The binder covers a mostly helical surface near the N-terminus of a glycosyl hydrolase family 18 protein from Firmicutes bacterium CAG:238, where nonpolar side chains lie among threonines and charged residues.

Target: MKHADLVAFLKAARLTADDNTALTGMELYPVWAVGIAVAKDSRYQYNSKLYKVVQAHTTQADWTPDIAPALWAVIDAEHAGTLEDPIPAVAGMEYIKGKYYIEGETIYLMNREGMADGESVVLHYLPSQLVGQYFEAV

Starting 64-residue minibinder: MTEQDKKILRWFARHFGKLIGLDLEEVEAYLKNPEKNRAEFFEKLEKMVEYFKKHGKLPKKPLR

Modelled complex:
Amino acid sequence: MKHADLVAFLKAARLTADDNTALTGMELYPVWAVGIAVAKDSRYQYNSKLYKVVQAHTTQADWTPDIAPALWAVIDAEHAGTLEDPIPAVAGMEYIKGKYYIEGETIYLMNREGMADGESVVLHYLPSQLVGQYFEAV
Amino acid sequence: MTEQDKKILRWFARHFGKLIGLDLEEVEAYLKNPEKNRAEFFEKLEKMVEYFKKHGKLPKKPLR
């Protein structure tokens, strides 16, 4: 296998990743911009979310992904919160004890001492900022 | 490889590497010196590529 074959495979394979896996690598997808041709099922970042193209089109300023449901679907997959399917961490979200969260490339276990399993709390910080208090890096 | 390509490879290894026995340390070694021939590294990846070509998706169970 040549390096170019590996690169081609990686680019193709990431397009077939399920929505949960795609959300863990949002920064790897292109950013939405006006005047680009987008193919059905490709993924684009817009306004801190990941959107999937519903039908092929050329993007226009009047039809941003958030207001054009005939052209775009937000990728908002429900996550089990397991090590294999961690929940994407967002500051200000409700975190559940016993669930796994992903921030960038790192997975964290919510393990706050004194909380019961399944109990939750809203935290205004990301897991990396609360290691040793609410989270343990895995 | 571009920096973007390296990020995609690291992401792939994190989520799918276990299915072919590829760990992140092997990936980092490859990225540090991509021109070095790593037969075992590429043999693992070729199994995944063959699966992907045949099924049009990534596996959910370890490959043999």
């Amino acid at each position: 296998m040549k390096h170019a074959d590996l690169v081609a495979f990686l680019k193709a394979a990431r397009l077939t990743a399920d929505d949960n896996t795609a959300l863990t690598g949002m920064e790897l997808y292109p950013v939405w911009a006006v005047g680009i041709a987008v193919a059905k099922d490709s993924r684009y970042q817009y306004n801190s979310k990941l959107y999937k193209v519903v039908q092929a089109h050329t993007t226009q300023a009047d039809w941003t992904p958030d207001i054009a449901p005939a052209l775009w679907a937000v990728i908002d997959a429900e996550h089990a919160g397991t090590l294999e399917d961690p929940i994407p961490a967002v500051a200000g979200m409700e975190y559940i004890k016993g669930k796994y969260y992903i921030e960038g490339e790192t997975i964290y276990l919510m393990n706050r001492e004194g909380m019961a399993d399944g109990e939750s709390v809203v935290l205004h910080y990301l897991p990396s900022q609360l290691v040793g208090q609410y989270f343990e890096a895995v | 490889m571009t920096e973007q390509d390296k990020k995609i490879l690291r992401w792939f290894a994190r989520h799918f590497g276990k299915l072919i026995g590829l760990d992140l340390e092997e990936v980092e070694a490859y990225l540090k010196n991509p021109e070095k021939n790593r037969a075992e590294f590429f043999e693992k990846l070729e199994k995944m590529v063959e699966y992907f070509k045949k099924h049009g998706k990534l596996p959910k169970k370890p490959l043999r």

All structures and binding effects here are inferred by computation, not observed. Each trial alters the reference, meaning the best design so far. Replacements always refer to the binder.

Problem 1. Binder Trp11, in helix 1, lies against target Arg14, Ala17, Thr21 and Leu28 and hydrogen-bonds to Thr24. What does W11R do to binding?

Solution. Predicted binding weakens, and the variant cannot be placed reliably. Arginine probably cannot replace the broad ring, and it brings positive charge near target Arg14.

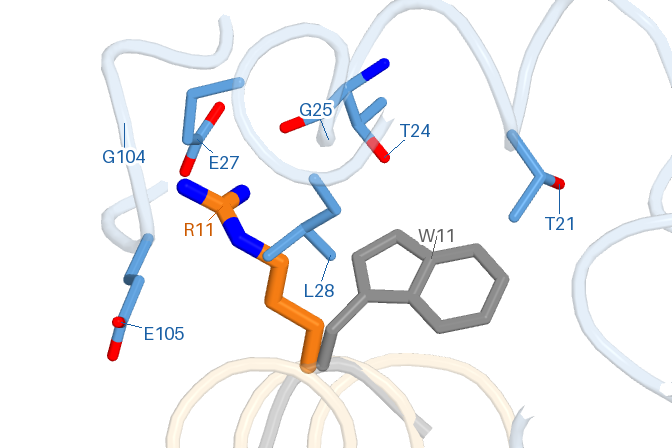
W11R laid onto the earlier design's pose near target Thr21, Thr24 and Leu28, with the old side chain gray, the new one orange and target residues blue. Throughout, dashed lines are the polar contacts of just the one model drawn; the discussion ignores those that don't recur across predictions.

Problem 2. Binder Gly56, in a loop, only grazes target Thr16. Is G56S favorable?

Solution. It is predicted to be neutral. Serine stays just as peripheral.

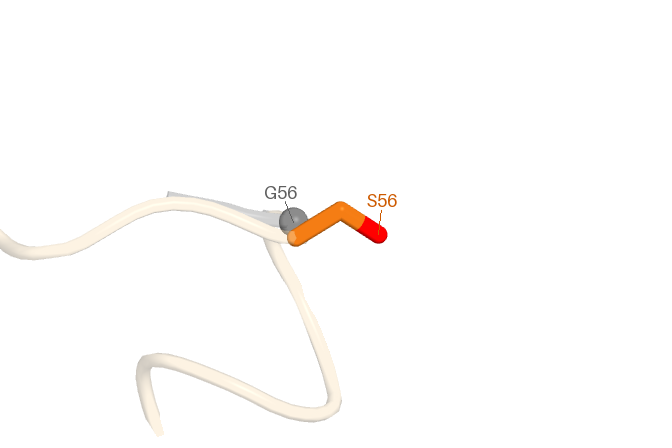
G56S, with no target residue close enough to draw.

Problem 3. Binder Val49, in helix 3, touches target Met1 and Phe9. Does V49I enhance affinity?

Solution. No, predicted affinity is comparable. Isoleucine keeps Phe9 but loses Met1, so its extra carbon brings no evident gain.

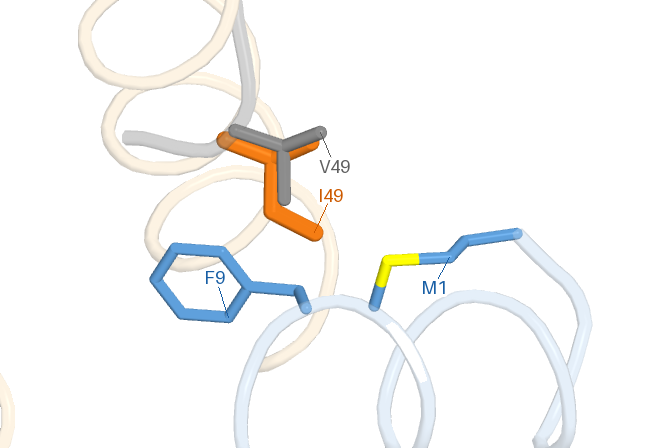
V49I beside target Met1 and Phe9.

Problem 4. Binder Lys57, in a loop, scarcely reaches target Thr16. Does K57R weaken or strengthen binding?

Solution. Neither; modelled binding is steady. Arginine preserves the charge and remains at the fringe.

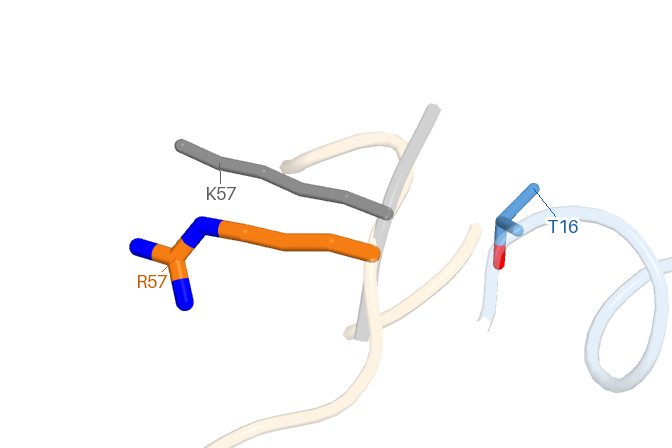
K57R near target Thr16.

Problem 5. Binder Lys7, in helix 1, rests on target Leu28. What consequence does K7Y have?

Solution. Predicted binding is essentially unchanged. Tyrosine also reaches target Glu27, but binder Gln4 loses its hydrogen bond to the Leu28 backbone and binder Ile8 leaves Arg14. Gains and losses may cancel.

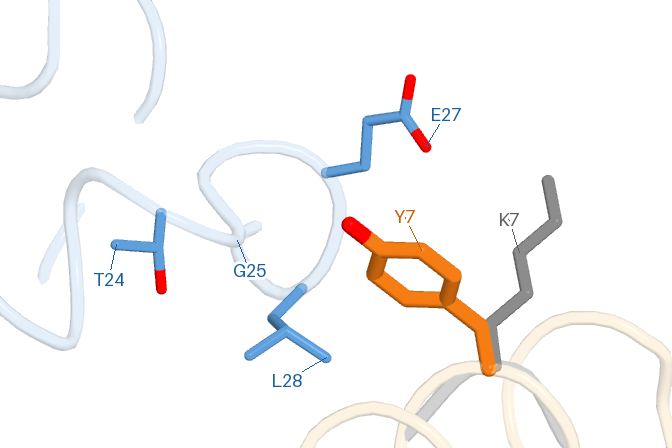
K7Y near target Glu27 and Leu28.

Problem 6. Binder Phe12, in helix 1, packs against target Phe9 and Leu10. Could F12H be a favorable change?

Solution. No, it is predicted to be unfavorable, and no dependable pose emerges. Histidine's smaller, polar ring probably suits these oily neighbors poorly.

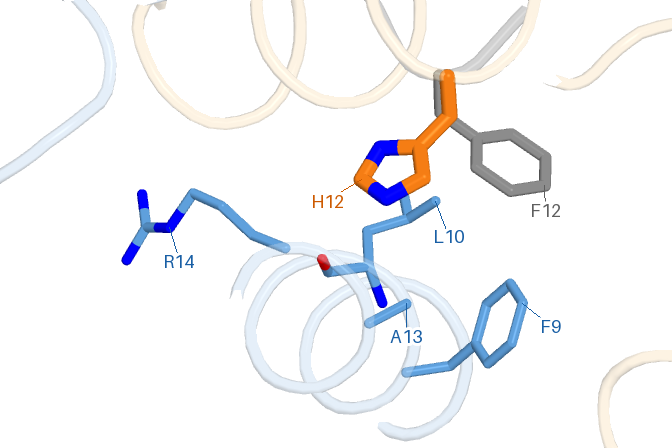
F12H near target Phe9, Leu10, Ala13 and Arg14.

Problem 7. Binder Asp5, in helix 1, contacts target Val7. Does D5E raise affinity over the reference?

Solution. No, computed affinity is similar. The longer acid still meets Val7. Binder Trp11 gains a hydrogen bond to the target Thr21 backbone, while binder Gln4 loses its bond to Leu28.

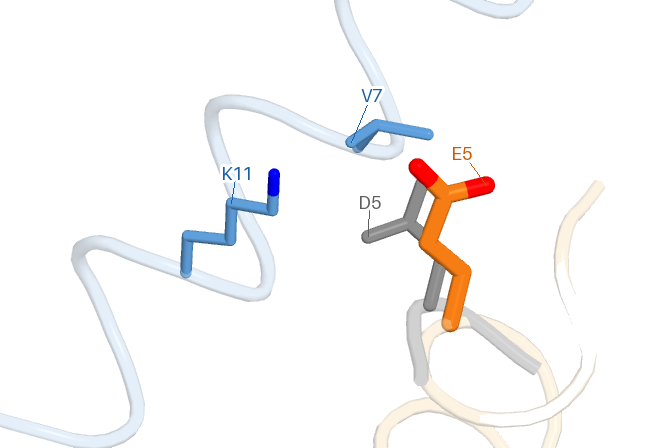
D5E beside target Val7 and Lys11.

Problem 8. Binder Phe42, in helix 3, leans on target Met1. Does F42M loosen or tighten binding?

Solution. Neither, in the prediction. Methionine keeps the contact, suggesting that an aromatic ring is optional here.

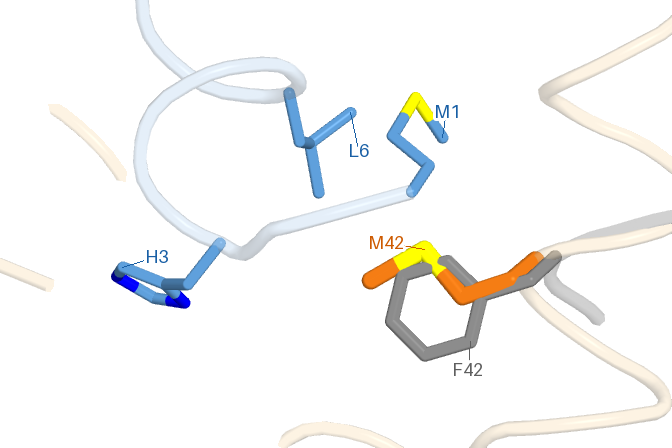
F42M near target Met1, His3 and Leu6.

Problem 9. Binder His15, in helix 1, touches target Thr21 and hydrogen-bonds to Thr24. Binder Glu46, in helix 3, touches target Met1 and hydrogen-bonds to its backbone. What follows from H15L/E46I?

Solution. Predicted binding becomes weaker, and the pose is uncertain. Neither new side chain can form hydrogen bonds, a plausible cause, but either replacement or both could be responsible.

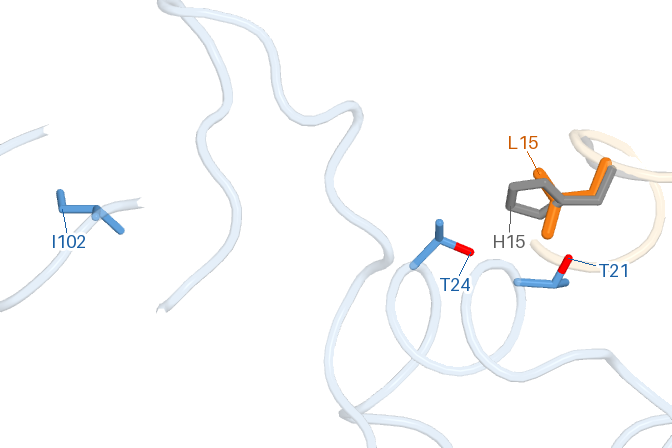
H15L near target Thr21, Thr24 and Ile102.

Problem 10. Binder Val49 sits against target Met1 and Phe9. Would V49K help?

Solution. It is predicted neither to help nor to harm. Lysine keeps both contacts, probably through its hydrocarbon stem, although binder Glu46 loses its hydrogen bond to target Met1.

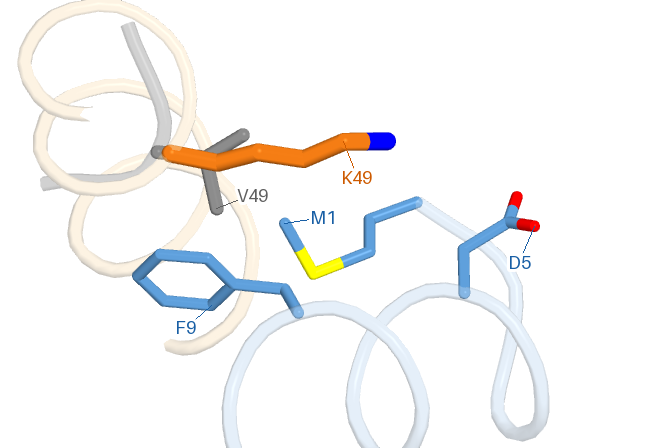
V49K near target Met1, Asp5 and Phe9.

Problem 11. Binder Asp5 offers a negative charge beside target Val7. Does D5Q enhance affinity?

Solution. No, predicted affinity is comparable. Glutamine retains Val7, while binder Tyr30 loses its packing against target His3 and Leu6. With aspartate, glutamate and glutamine faring alike, the charge seems dispensable.

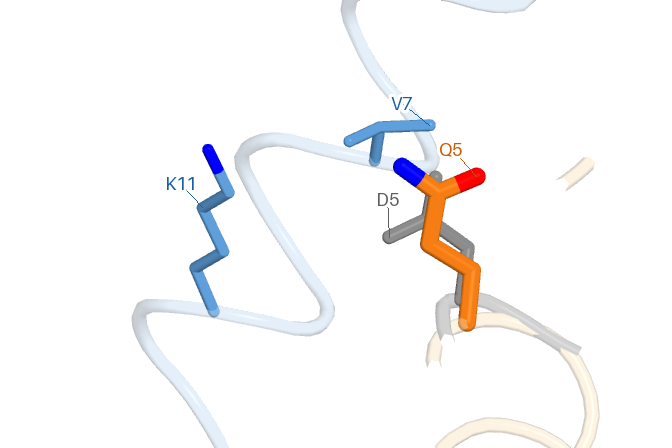
D5Q beside target Val7 and Lys11.

Problem 12. Binder His15 meets target Thr21 and Thr24, while binder Phe52, in helix 3, covers target Phe9, Ala12, Ala13 and Thr16. Does H15R/F52M weaken or strengthen binding?

Solution. It strengthens predicted binding, and the double variant becomes the reference. Arginine touches Thr24 without histidine's hydrogen bond, and methionine keeps all of phenylalanine's partners. Binder Trp11 gains target Ala13 and binder Phe42 gains Leu6, but binder Phe12 loses Leu10 and Tyr30 its hydrogen bond to His3. Flexible side chains may let the helices settle better, though neither replacement can be credited alone.

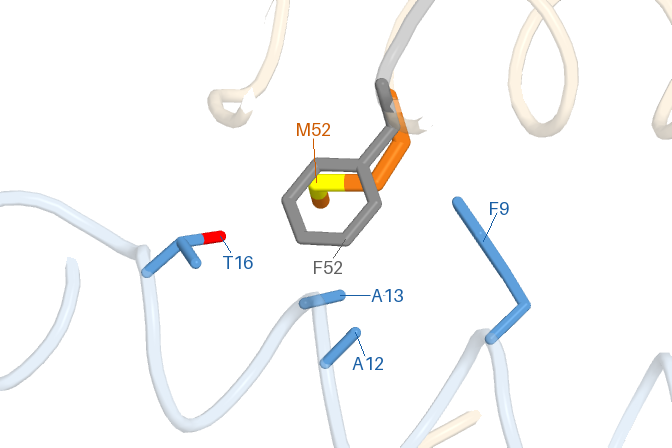
F52M beside target Phe9, Ala12, Ala13 and Thr16.

Problem 13. Binder Leu9, in helix 1, packs against target Leu10. How does L9F affect binding?

Solution. Predicted binding becomes much weaker, with no trustworthy pose. Both residues are hydrophobic, so shape is the likely difficulty: the rigid ring may crowd a space that leucine fits.

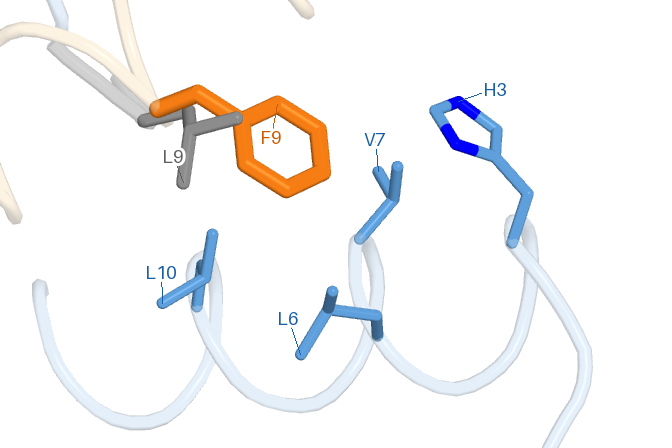
L9F near target His3, Leu6, Val7 and Leu10.

Problem 14. Binder Ile8, in helix 1, touches target Leu10, Arg14 and Leu28. Is I8L a favorable change?

Solution. Yes, it is predicted to be favorable and joins the reference. Leucine keeps those partners and adds target Lys11. Among other shifts, binder Phe12 regains Leu10 and reaches Ala13. Branching farther from the backbone probably improves the fit, and leucine generally suits helices better.

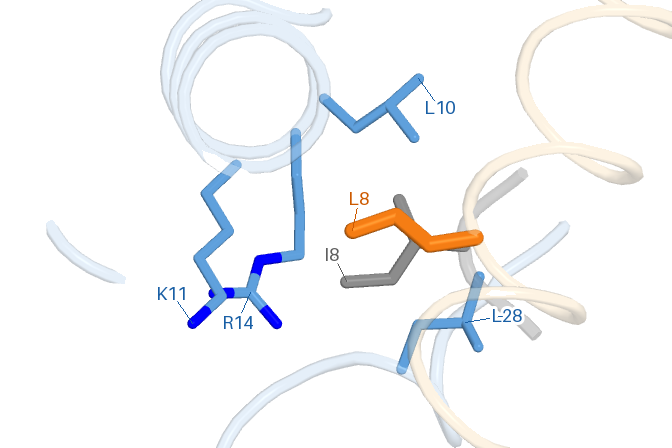
I8L among target Leu10, Lys11, Arg14 and Leu28.

Problem 15. Binder Val49 still contacts target Met1 and Phe9. Does V49L enhance affinity?

Solution. Yes, predicted affinity is enhanced, and V49L is carried forward. Leucine has the same partners, so its own contacts do not explain the gain. Elsewhere, the backbone of binder Pro34 now hydrogen-bonds to target His3, and binder Phe42 reaches Lys2 and His3. Losing valine's branch next to the backbone may let helix 3 sit better.

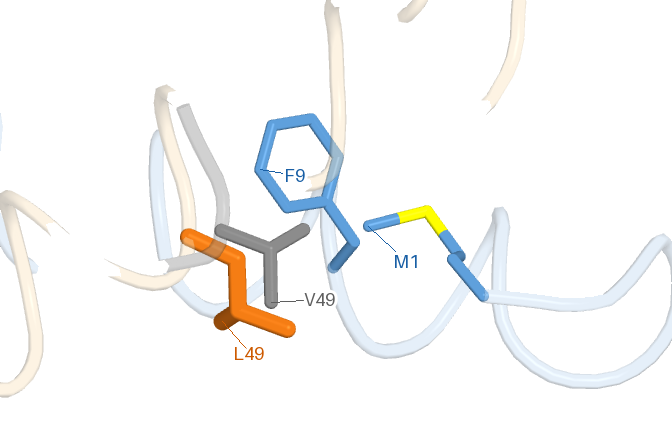
V49L beside target Met1 and Phe9.

Problem 16. Binder Glu46 hydrogen-bonds to the backbone of target Met1. Does E46D weaken or strengthen binding?

Solution. Neither; computed binding holds steady. The shorter acid keeps the bond and also packs against Met1, while binder Met52 slips away from target Phe9 and Thr16. The reference retains glutamate.

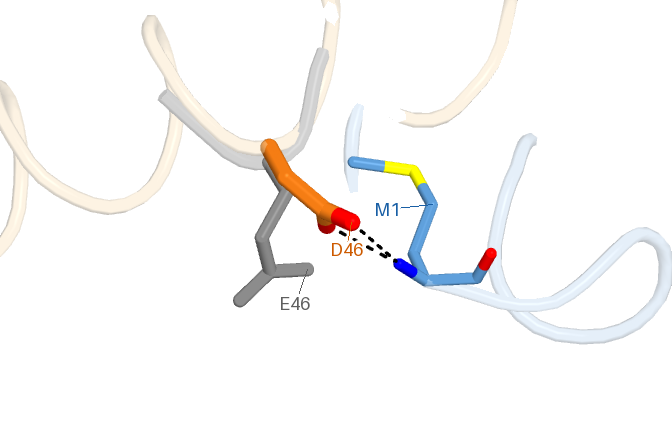
E46D beside target Met1.

Problem 17. Binder Met48, in helix 3, lies against target Phe9. What consequence does M48S have?

Solution. Predicted binding becomes far weaker, and the binder has no reliable placement. Small, polar serine probably leaves a gap beside Phe9 and may also loosen the binder's own core.

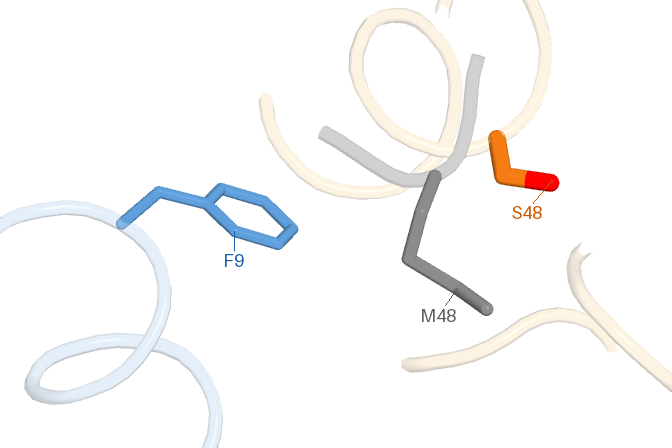
M48S near target Phe9.

Problem 18. Binder Leu49 touches target Met1 and Phe9. Is L49A favorable?

Solution. It is predicted to be neutral, and leucine stays. Alanine keeps Phe9 and loses Met1. This argues against bulk as the source of leucine's earlier gain. Both residues favor helices, which may matter more, although lysine does too and brought no gain in an earlier reference.

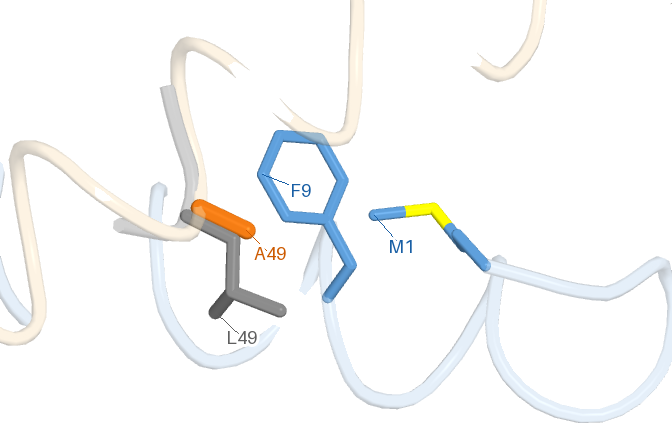
L49A near target Met1 and Phe9.

The best design carries I8L/H15R/V49L/F52M. It has a confidently modelled interface and is predicted to bind far better than the start.

Final binder: MTEQDKKLLRWFARRFGKLIGLDLEEVEAYLKNPEKNRAEFFEKLEKMLEYMKKHGKLPKKPLR

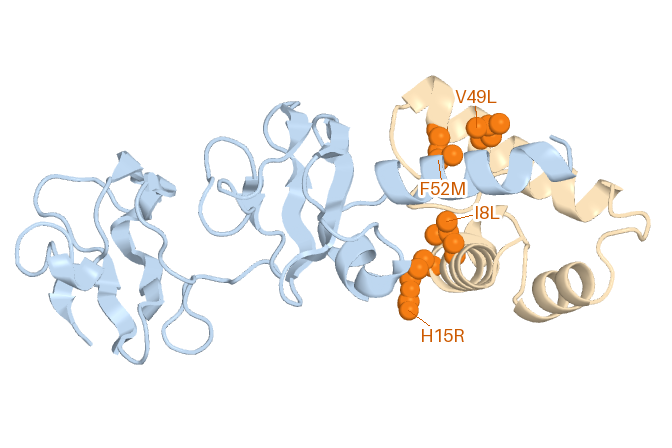
The final complex, with the target pale blue, the binder pale orange and side chains that differ from the start as orange spheres.

The predictions favor a closely fitted hydrophobic face on the binder's helix 1: Leu8 against target Leu10, Lys11, Arg14 and Leu28; Leu9 against Leu10; Trp11 spanning Arg14, Thr21 and Leu28 while hydrogen-bonding to Thr24; and Phe12 against Phe9, Leu10 and Ala13. On helix 3, they favor a long nonpolar side chain such as Met48 against target Phe9, with leucine or alanine at 49. Binder Arg15 and Met52 are supported only as a pair, with Arg15 hydrogen-bonding to target Thr24 in the final model. An acid at 46 can bond to the target Met1 backbone.

Binder positions 5, 7, 42, 56 and 57 tolerate the replacements tried. The predictions argue against arginine at 11, histidine at 12, nonpolar replacements at 15 and 46 together, and above all phenylalanine at 9 or serine at 48.